The starting design is a 65-residue minibinder that lays three strands and a helix against the β-sheet surface of its target, a nucleoplasmin-like domain-containing protein from Pentapetalae.

Starting design: MEEEISRTSDKFKDDSGDVYEIEIVHIRKNGKRIQKVYLYDSDGEEIPVKNLKEAFRILKELFKR

Target: MEFWAAEVKGGEPFKVEPGEGMVLHLSQASIGEVKKEKGNETICLFVNVDGQRLVLGTLFSEKLPQQQFDLVFDRNFELSHNWKSGSVYFYGYRANNPFDEYPLHLLFGLS

Folding the sequences together gives this model.
């Protein structure tokens, strides 16, 4: 297991590669500090995987600045958000893909 | 005056079985949102960190062994 973390800036997709034979467990997102507060801003978090853009969640800069996840990715993906006032920090960990721990003949049943 | 907005905690276990905890607290102090980060070793002792980026750097180093 290897700790993983990323700083993602608004409007800049961040590419994540779990690695050959690995999965990435996404644990949380938390906003960073800002120079000038602009009230309670709505922050939409997105993931792009397999050509699909999905909403991970919504943060609110003053009322809900962080959110925990229980998500696992076995392929490359992109993180992004629409918050212009600062960065969103994501963290989790990489681990061995459990399906790579089994021989293929055991998984597919050779007859 | 401080008001707690949000507090989260996550634990990560390394290959030796040692468990580390990261705790992220957002407070409002004098109208300003401040992020406080706490990092704890497997004995529950605090590892000093200034911010989330430093905590991430330390955790990455601890788990590369």

The binder's strands make largely polar contacts around target Gln28, Ser30 and Gln66, while its Arg28 and Arg33 reach neighboring loops. Binder Phe12 and Phe56 rest on an aromatic patch formed by target Phe3, Tyr89, Tyr91 and Tyr93. All structures and binding effects here are computed, not measured.

## Mutant 1: Polar strand residues

The replacements are Thr8Asn, His26Asn, Arg33Ile and Gln35Leu. Binder Thr8 hydrogen-bonds to target Gln28, His26 to target Ser30 and Gln66, Arg33 to target Gly32, Glu37 and Ser61, and Gln35 to target Ser30 and Ile31.

This mutant is predicted to bind much more weakly than the start. Both asparagines bond to target Gln66, but Ile33 and Leu35 merely lean on target Glu62 and Gly32. Their lost hydrogen bonds probably contribute.

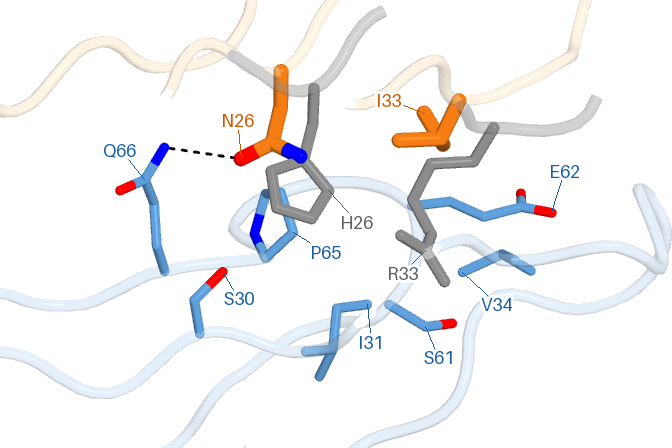
Arg33Ile and His26Asn near target Ser61, Glu62 and Gln66, with old side chains gray, new ones orange and target residues blue. The close-ups each come from a single predicted structure, whose polar contacts are dashed; the text follows the consensus of the predictions, so the two can differ.

## Mutant 2: Positions 8 and 64

Thr8Ser removes a methyl group beside target Gln28, Gln66 and Gln68, and Lys64His changes a loop residue with no lasting contact.

The pair is predicted to boost binding, making this the best design so far. Ser8 keeps the hydrogen bond to target Gln28 and adds one to Gln66, while binder His64 stays free. The smaller side chain may fit more easily among the glutamines.

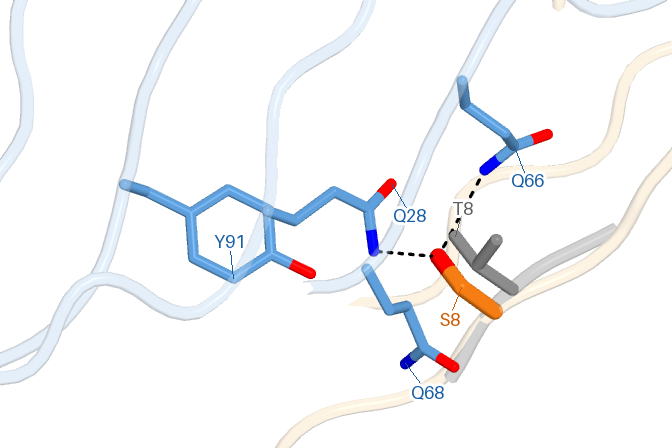
Thr8Ser among target Gln28, Gln66 and Gln68.

## Mutant 3: Beside target Gln66

Ser6Asn and Ile24Val alter residues that both touch and hydrogen-bond to target Gln66, the latter through its backbone.

Predicted binding is weaker, and the mutant is dropped. Both new residues keep those interactions, although binder Ser8 loses its bond to target Gln66. The contacts offer no clear explanation.

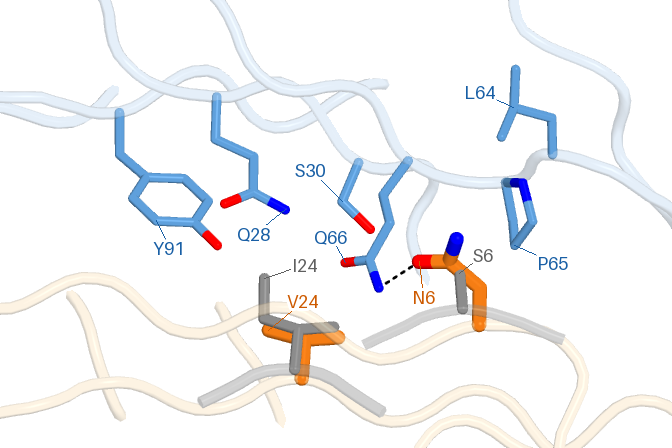
Ile24Val and Ser6Asn beside target Pro65 and Gln66.

## Mutant 4: Positions 7, 10, 35 and 64

Arg7His, Asp10Leu, Gln35Trp and His64Ser come together. Binder Asp10 hydrogen-bonds to target Tyr91, and Gln35 to the backbone of target Ile31. The other two have little or no contact.

The combination is predicted to diminish binding sharply. Leu10 spreads over target Ser27, Gln28, Gln68 and Tyr91, and Trp35 covers target Ile31 to Glu33, but both hydrogen bonds disappear. The bulky indole may be a poor substitute for an amide that can pair with backbone.

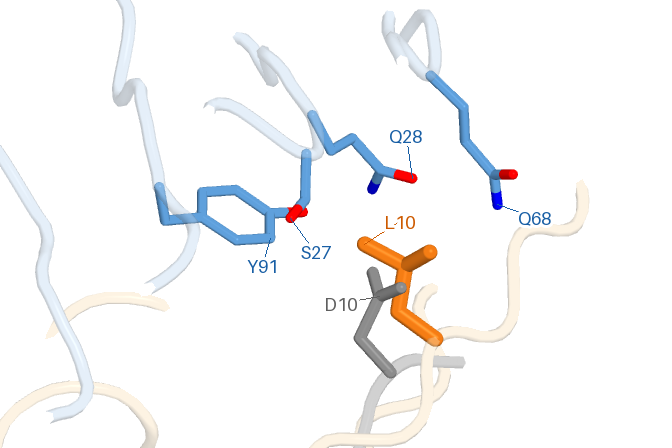
Asp10Leu near target Ser27, Gln28, Gln68 and Tyr91.

## Mutant 5: A shorter amide

Gln35Asn shortens the residue that meets target Ile31 and Gly32, and His64Arg changes the free loop position.

Predicted binding is essentially unchanged, so mutant 2 stays. Asn35 still bonds to the backbone of target Ile31, and its own backbone bonds to target Glu33. Arg64 finds no steady partner. Either amide seems to serve at position 35.

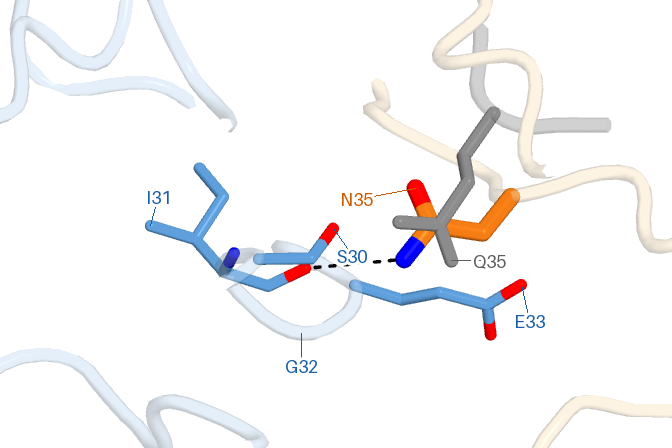
Gln35Asn beside target Ile31, Gly32 and Glu33.

## Mutant 6: Positions 10 and 56

Asp10Ala removes a hydrogen-bond partner of target Tyr91. Phe56Leu replaces a helix ring lying against target Phe3, Ala5 and Tyr89 to Tyr91.

The mutant is predicted to bind more weakly. Ala10 only grazes target Gln28, while Leu56 keeps most of the ring's neighbors. Both probably cover the sheet less fully, though their effects cannot be separated.

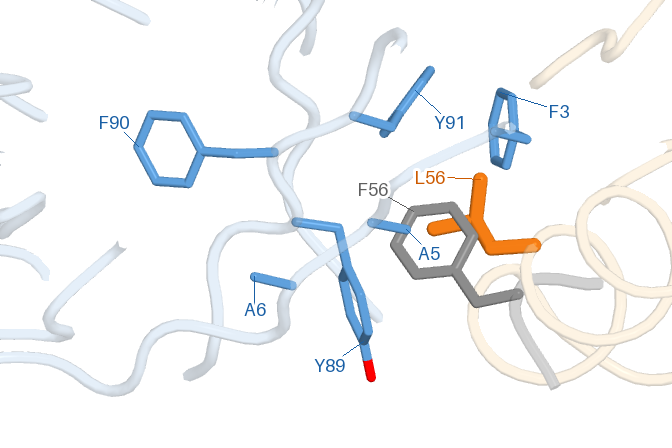
Phe56Leu against target Phe3, Ala5, Tyr89 and Tyr91.

## Mutant 7: Two phenylalanines

Phe56Leu now comes with Phe12His. Binder Phe12 touches target Met1, Phe3 and Tyr91 to Tyr93, sharing the aromatic patch with Phe56.

A large loss of binding is predicted. His12 retains only target Phe3 and Gly92, and Leu56 sits as in mutant 6. The steeper decline suggests that a small polar ring suits this patch poorly.

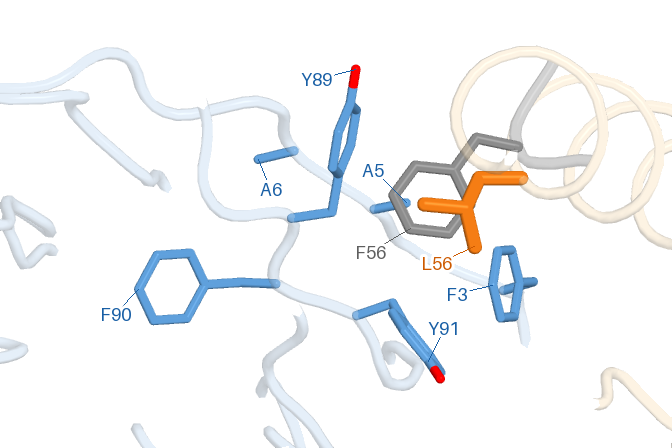
Phe56Leu with target Phe3, Tyr89, Phe90 and Tyr91.

## Mutant 8: Aliphatic residues and a loop

The replacements are Ser16Lys, Ile22Leu, Ile24Val and Leu59Met. Binder Ser16 has no steady partner, while the others touch target Tyr91, Gln66 and Phe3, respectively.

This mutant is predicted to bind more tightly, and all four replacements carry forward. Leu22 reaches target Phe3 as well as Tyr91, binder Val24 and Met59 keep the old partners, and Lys16 stays free. A closer fit to the aromatic patch is plausible, but no single replacement can be credited.

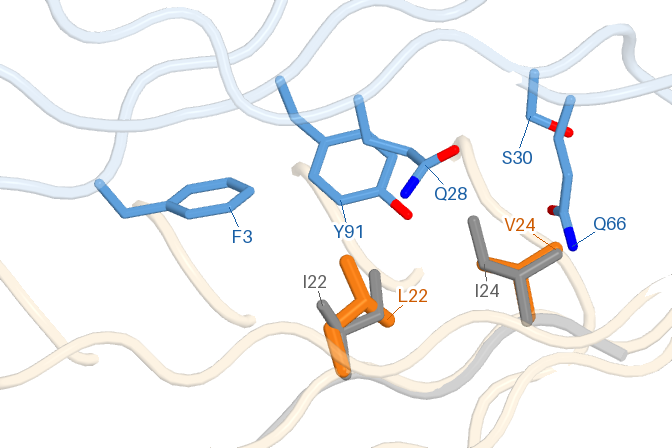
Ile24Val and Ile22Leu near target Phe3, Gln66 and Tyr91.

## Mutant 9: Basic residues and Ser6

This mutant carries Ser6Met, Arg28Leu, Arg33Glu and Lys60Arg. Binder Ser6 bonds to target Gln66, Arg28 forms a salt bridge with target Glu62, Arg33 bonds to loop backbones, and Lys60 meets target Phe3 and Ala5.

Binding is predicted to be far weaker. Arg60 keeps the bond to target Ala5, but Met6 loses its hydrogen bond, Leu28 disengages and Glu33 hardly reaches the loops. Stripping positive charge and hydrogen-bond donors from beside acidic loops is the likely cost.

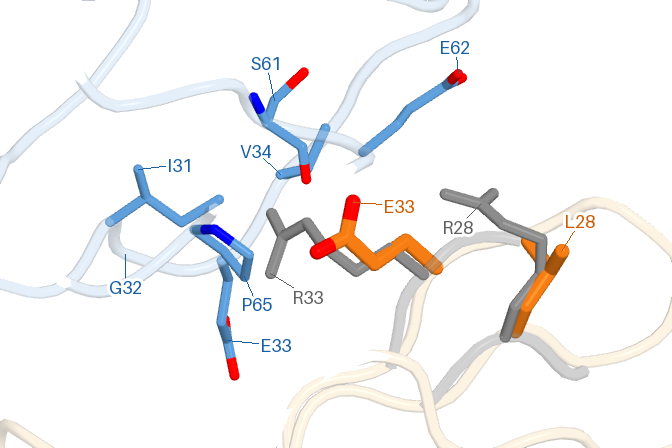
Arg33Glu and Arg28Leu near target Gly32, Ser61 and Glu62.

## Mutant 10: Across the interface

Asp10Arg, Phe12Tyr and Phe56Asn change residues touching target Tyr91, while Arg33Phe replaces the link to target Gly32 and Ser61.

Together they are predicted to diminish binding greatly. No reliable bound arrangement emerges, so new contacts cannot be read. Disturbing the aromatic patch and the loop contacts at once may leave too little to position the binder.

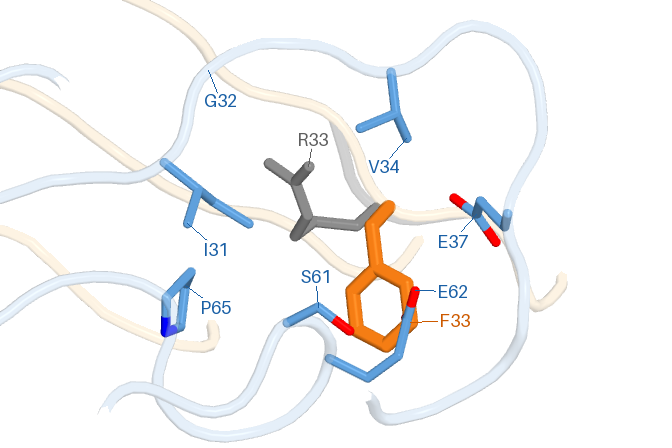
Arg33Phe, laid onto the earlier design's pose, near target Gly32, Ser61 and Pro65.

## Mutant 11: Positions 5, 14, 52 and 63

The replacements are Ile5Tyr, Asp14Glu, Leu52Phe and Phe63Ser. Binder Ile5 touches target Lys63 and Pro65, Asp14 grazes target Met1, Leu52 meets target Tyr89, and Phe63 covers target Glu2 and Phe3.

The mutant is expected to bind more weakly. Tyr5 shifts toward target Glu62, Glu14 is free, Phe52 adds target Ser30 and Tyr91, and Ser63 bonds to the backbone of target Phe3. These gains may not repay the lost ring at position 63 and the contacts that binder His26 gives up.

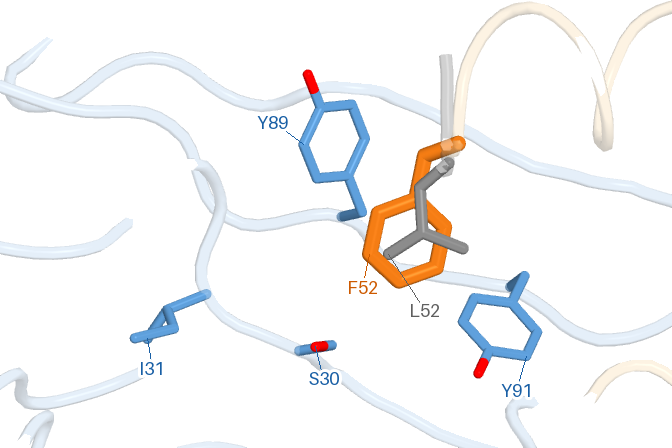
Leu52Phe beside target Ser30, Tyr89 and Tyr91.

## Mutant 12: Position 10 and the C-terminus

Asp10Leu is paired with Arg65Gln. In the best design so far, Asp10 touches target Tyr91 without a hydrogen bond, and Arg65 has no stable contact.

The pair is predicted to boost binding, and both are kept. Leu10 lies against target Ser27, Gln28 and Tyr91. Gln65 touches target Glu2 and Phe3, bonding to the latter's backbone. Either could supply the gain, and Leu10 now seems unlikely to explain mutant 4 by itself.

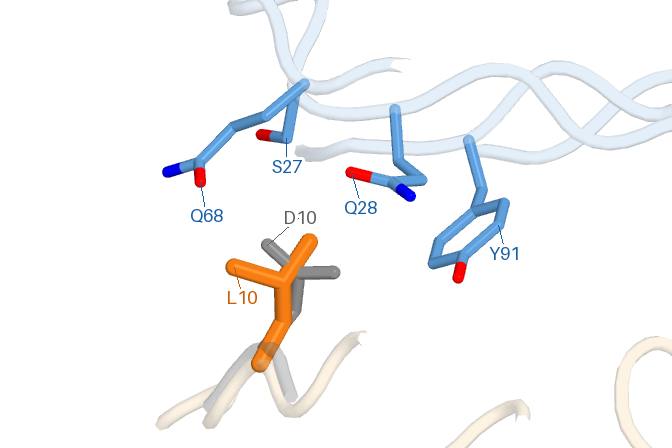
Asp10Leu against target Ser27, Gln28 and Tyr91.

## Mutant 13: The helix face

Phe56Glu replaces the ring lying on target Phe3, Ala5, Ala6, Tyr89 and Tyr91. Met59Leu restores the original residue beside target Phe3.

Predicted binding falls steeply. Leu59 keeps its partner, but Glu56 touches only target Ala5, and binder Phe12 loses target Tyr91 to Tyr93. Since earlier designs tolerate Leu59, a carboxylate on this nonpolar surface is the probable cause.

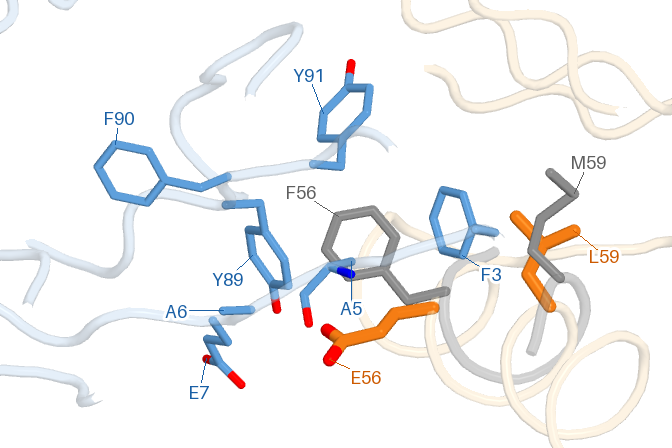
Phe56Glu and Met59Leu near target Phe3, Ala5 and Tyr91.

## Mutant 14: Tyrosines and an alanine

Arg28Ala accompanies Gly31Tyr, Leu52Tyr and Met59Tyr. Binder Arg28 pairs with target Glu62, Gly31 skims target Glu37, and Leu52 and Met59 touch target Tyr89 and Phe3, respectively.

This mutant is predicted to bind much more weakly. Tyr52 bonds to target Tyr91 and Tyr59 to the backbone of target Phe3, while Tyr31 adds little and Ala28 loses contact. The missing salt bridge, crowding by the rings, or both may be responsible.

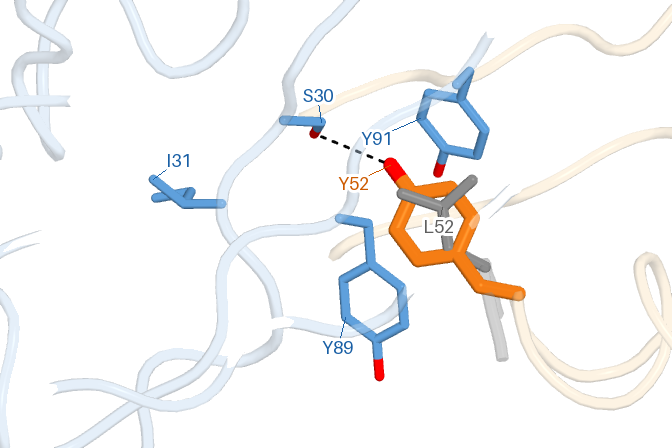
Leu52Tyr beside target Tyr89 and Tyr91.

## Mutant 15: Two charged residues

Asp15Ala changes a loop residue that hydrogen-bonds to the backbone of target Met1. Lys32Met changes one that just brushes target Glu37.

The pair is predicted to diminish binding strongly. Ala15 loses the bond, and Met32 remains marginal. That bond and the lysine's attraction to acidic residues may matter, but such small contact changes do not explain the size of the effect.

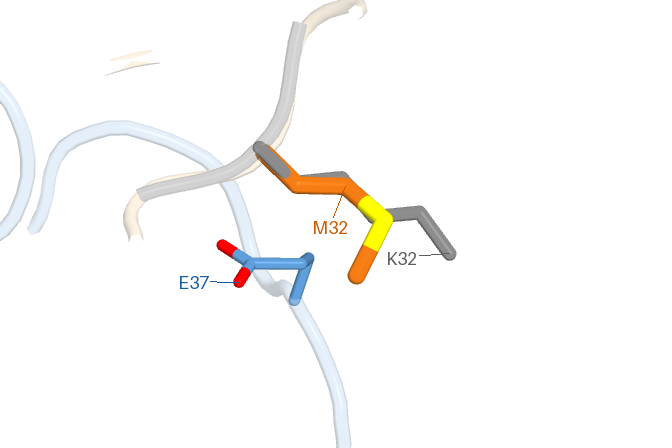
Lys32Met near target Glu37.

## Mutant 16: Positions 12 to 14 and 56

The replacements are Phe12Leu, Lys13Met, Asp14Thr and Phe56Tyr. Both phenylalanines rest on target Phe3 and Tyr91, while binder Lys13 and Asp14 scarcely reach target Met1.

Much weaker binding is predicted. Leu12 loses target Tyr91 and Gly92, Tyr56 bonds to the backbone of target Phe90, and positions 13 and 14 stay peripheral. Leucine probably covers the patch less well, and burying the tyrosine hydroxyl may cost more than its bond returns.

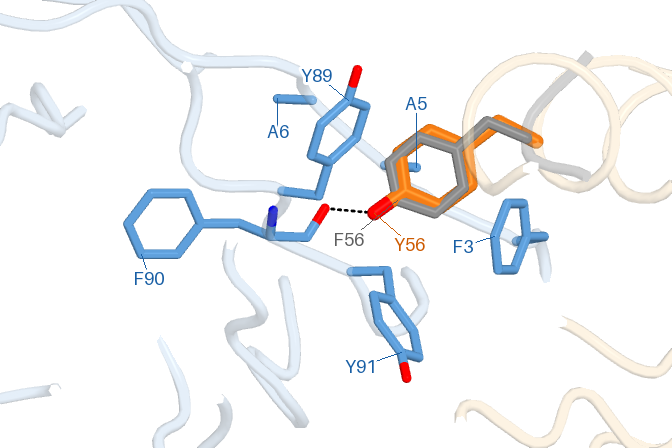
Phe56Tyr near target Phe3, Tyr89, Phe90 and Tyr91.

## Mutant 17: Reversions and an isomer

Leu10Asp, Lys16Ser and Met59Leu restore starting residues, alongside Leu52Ile. Binder Leu10 touches target Ser27, Gln28 and Tyr91, Lys16 is free, and Leu52 and Met59 meet target Tyr89 and Phe3, respectively.

The mutant is predicted to bind about equally well and is not adopted. Asp10 hydrogen-bonds to target Gln28, Ser16 stays free, and Ile52 and Leu59 keep the same partners. Unless effects cancel, these positions are tolerant, hinting that the earlier gains owe more to binder positions 22, 24 and 65.

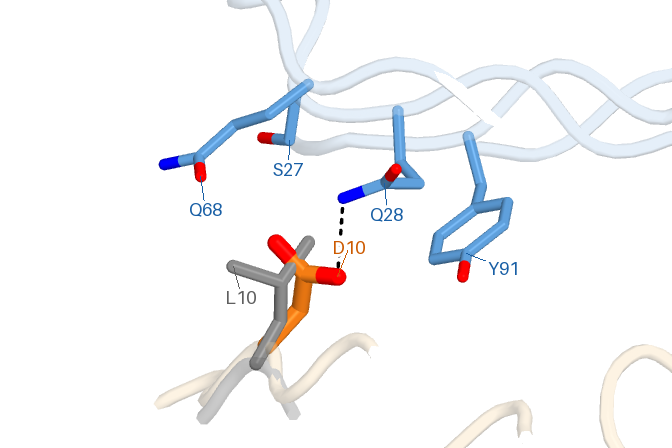
Leu10Asp near target Ser27, Gln28 and Tyr91.

## What the target wants

The best design overall is mutant 12, predicted to bind far more tightly than the start, with a confidently modelled interface. It carries Thr8Ser, Asp10Leu, Ser16Lys, Ile22Leu, Ile24Val, Leu59Met, Lys64His and Arg65Gln.

Final design: MEEEISRSSLKFKDDKGDVYELEVVHIRKNGKRIQKVYLYDSDGEEIPVKNLKEAFRIMKELFHQ

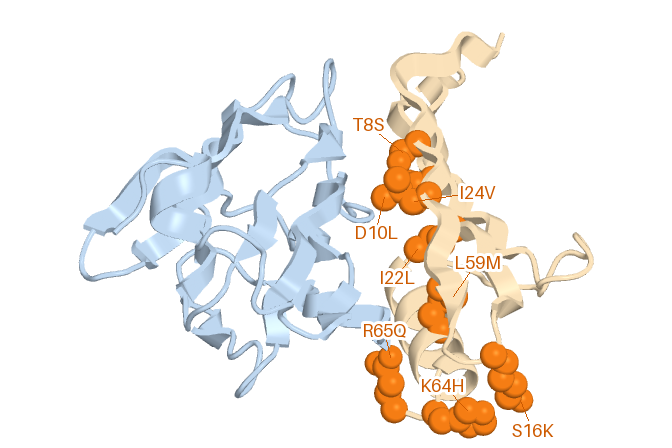
The final complex, with the target pale blue, the binder pale orange and side chains that differ from the start as orange spheres.

Every mutant combines replacements, so preferences at single positions are inferences. On the target's aromatic patch, the predictions favor phenylalanine at binder positions 12 and 56, surrounded by aliphatic side chains at 22, 52 and 59 and by Phe63. Along the target's polar strands and acidic loops, they favor serine at binder positions 6 and 8, histidine at 26, arginine at 28 and 33, and an amide at 35. Binder Asp15 and Gln65 supply hydrogen bonds to the target's N-terminal backbone, while position 10 accepts leucine or aspartate.

The predictions disfavor smaller or more polar residues at binder positions 12 and 56, loss of the arginines at 28 and 33, and nonpolar residues at 15 and 35. Rings at 52 also appear only in mutants predicted to bind more weakly, despite the contacts they add.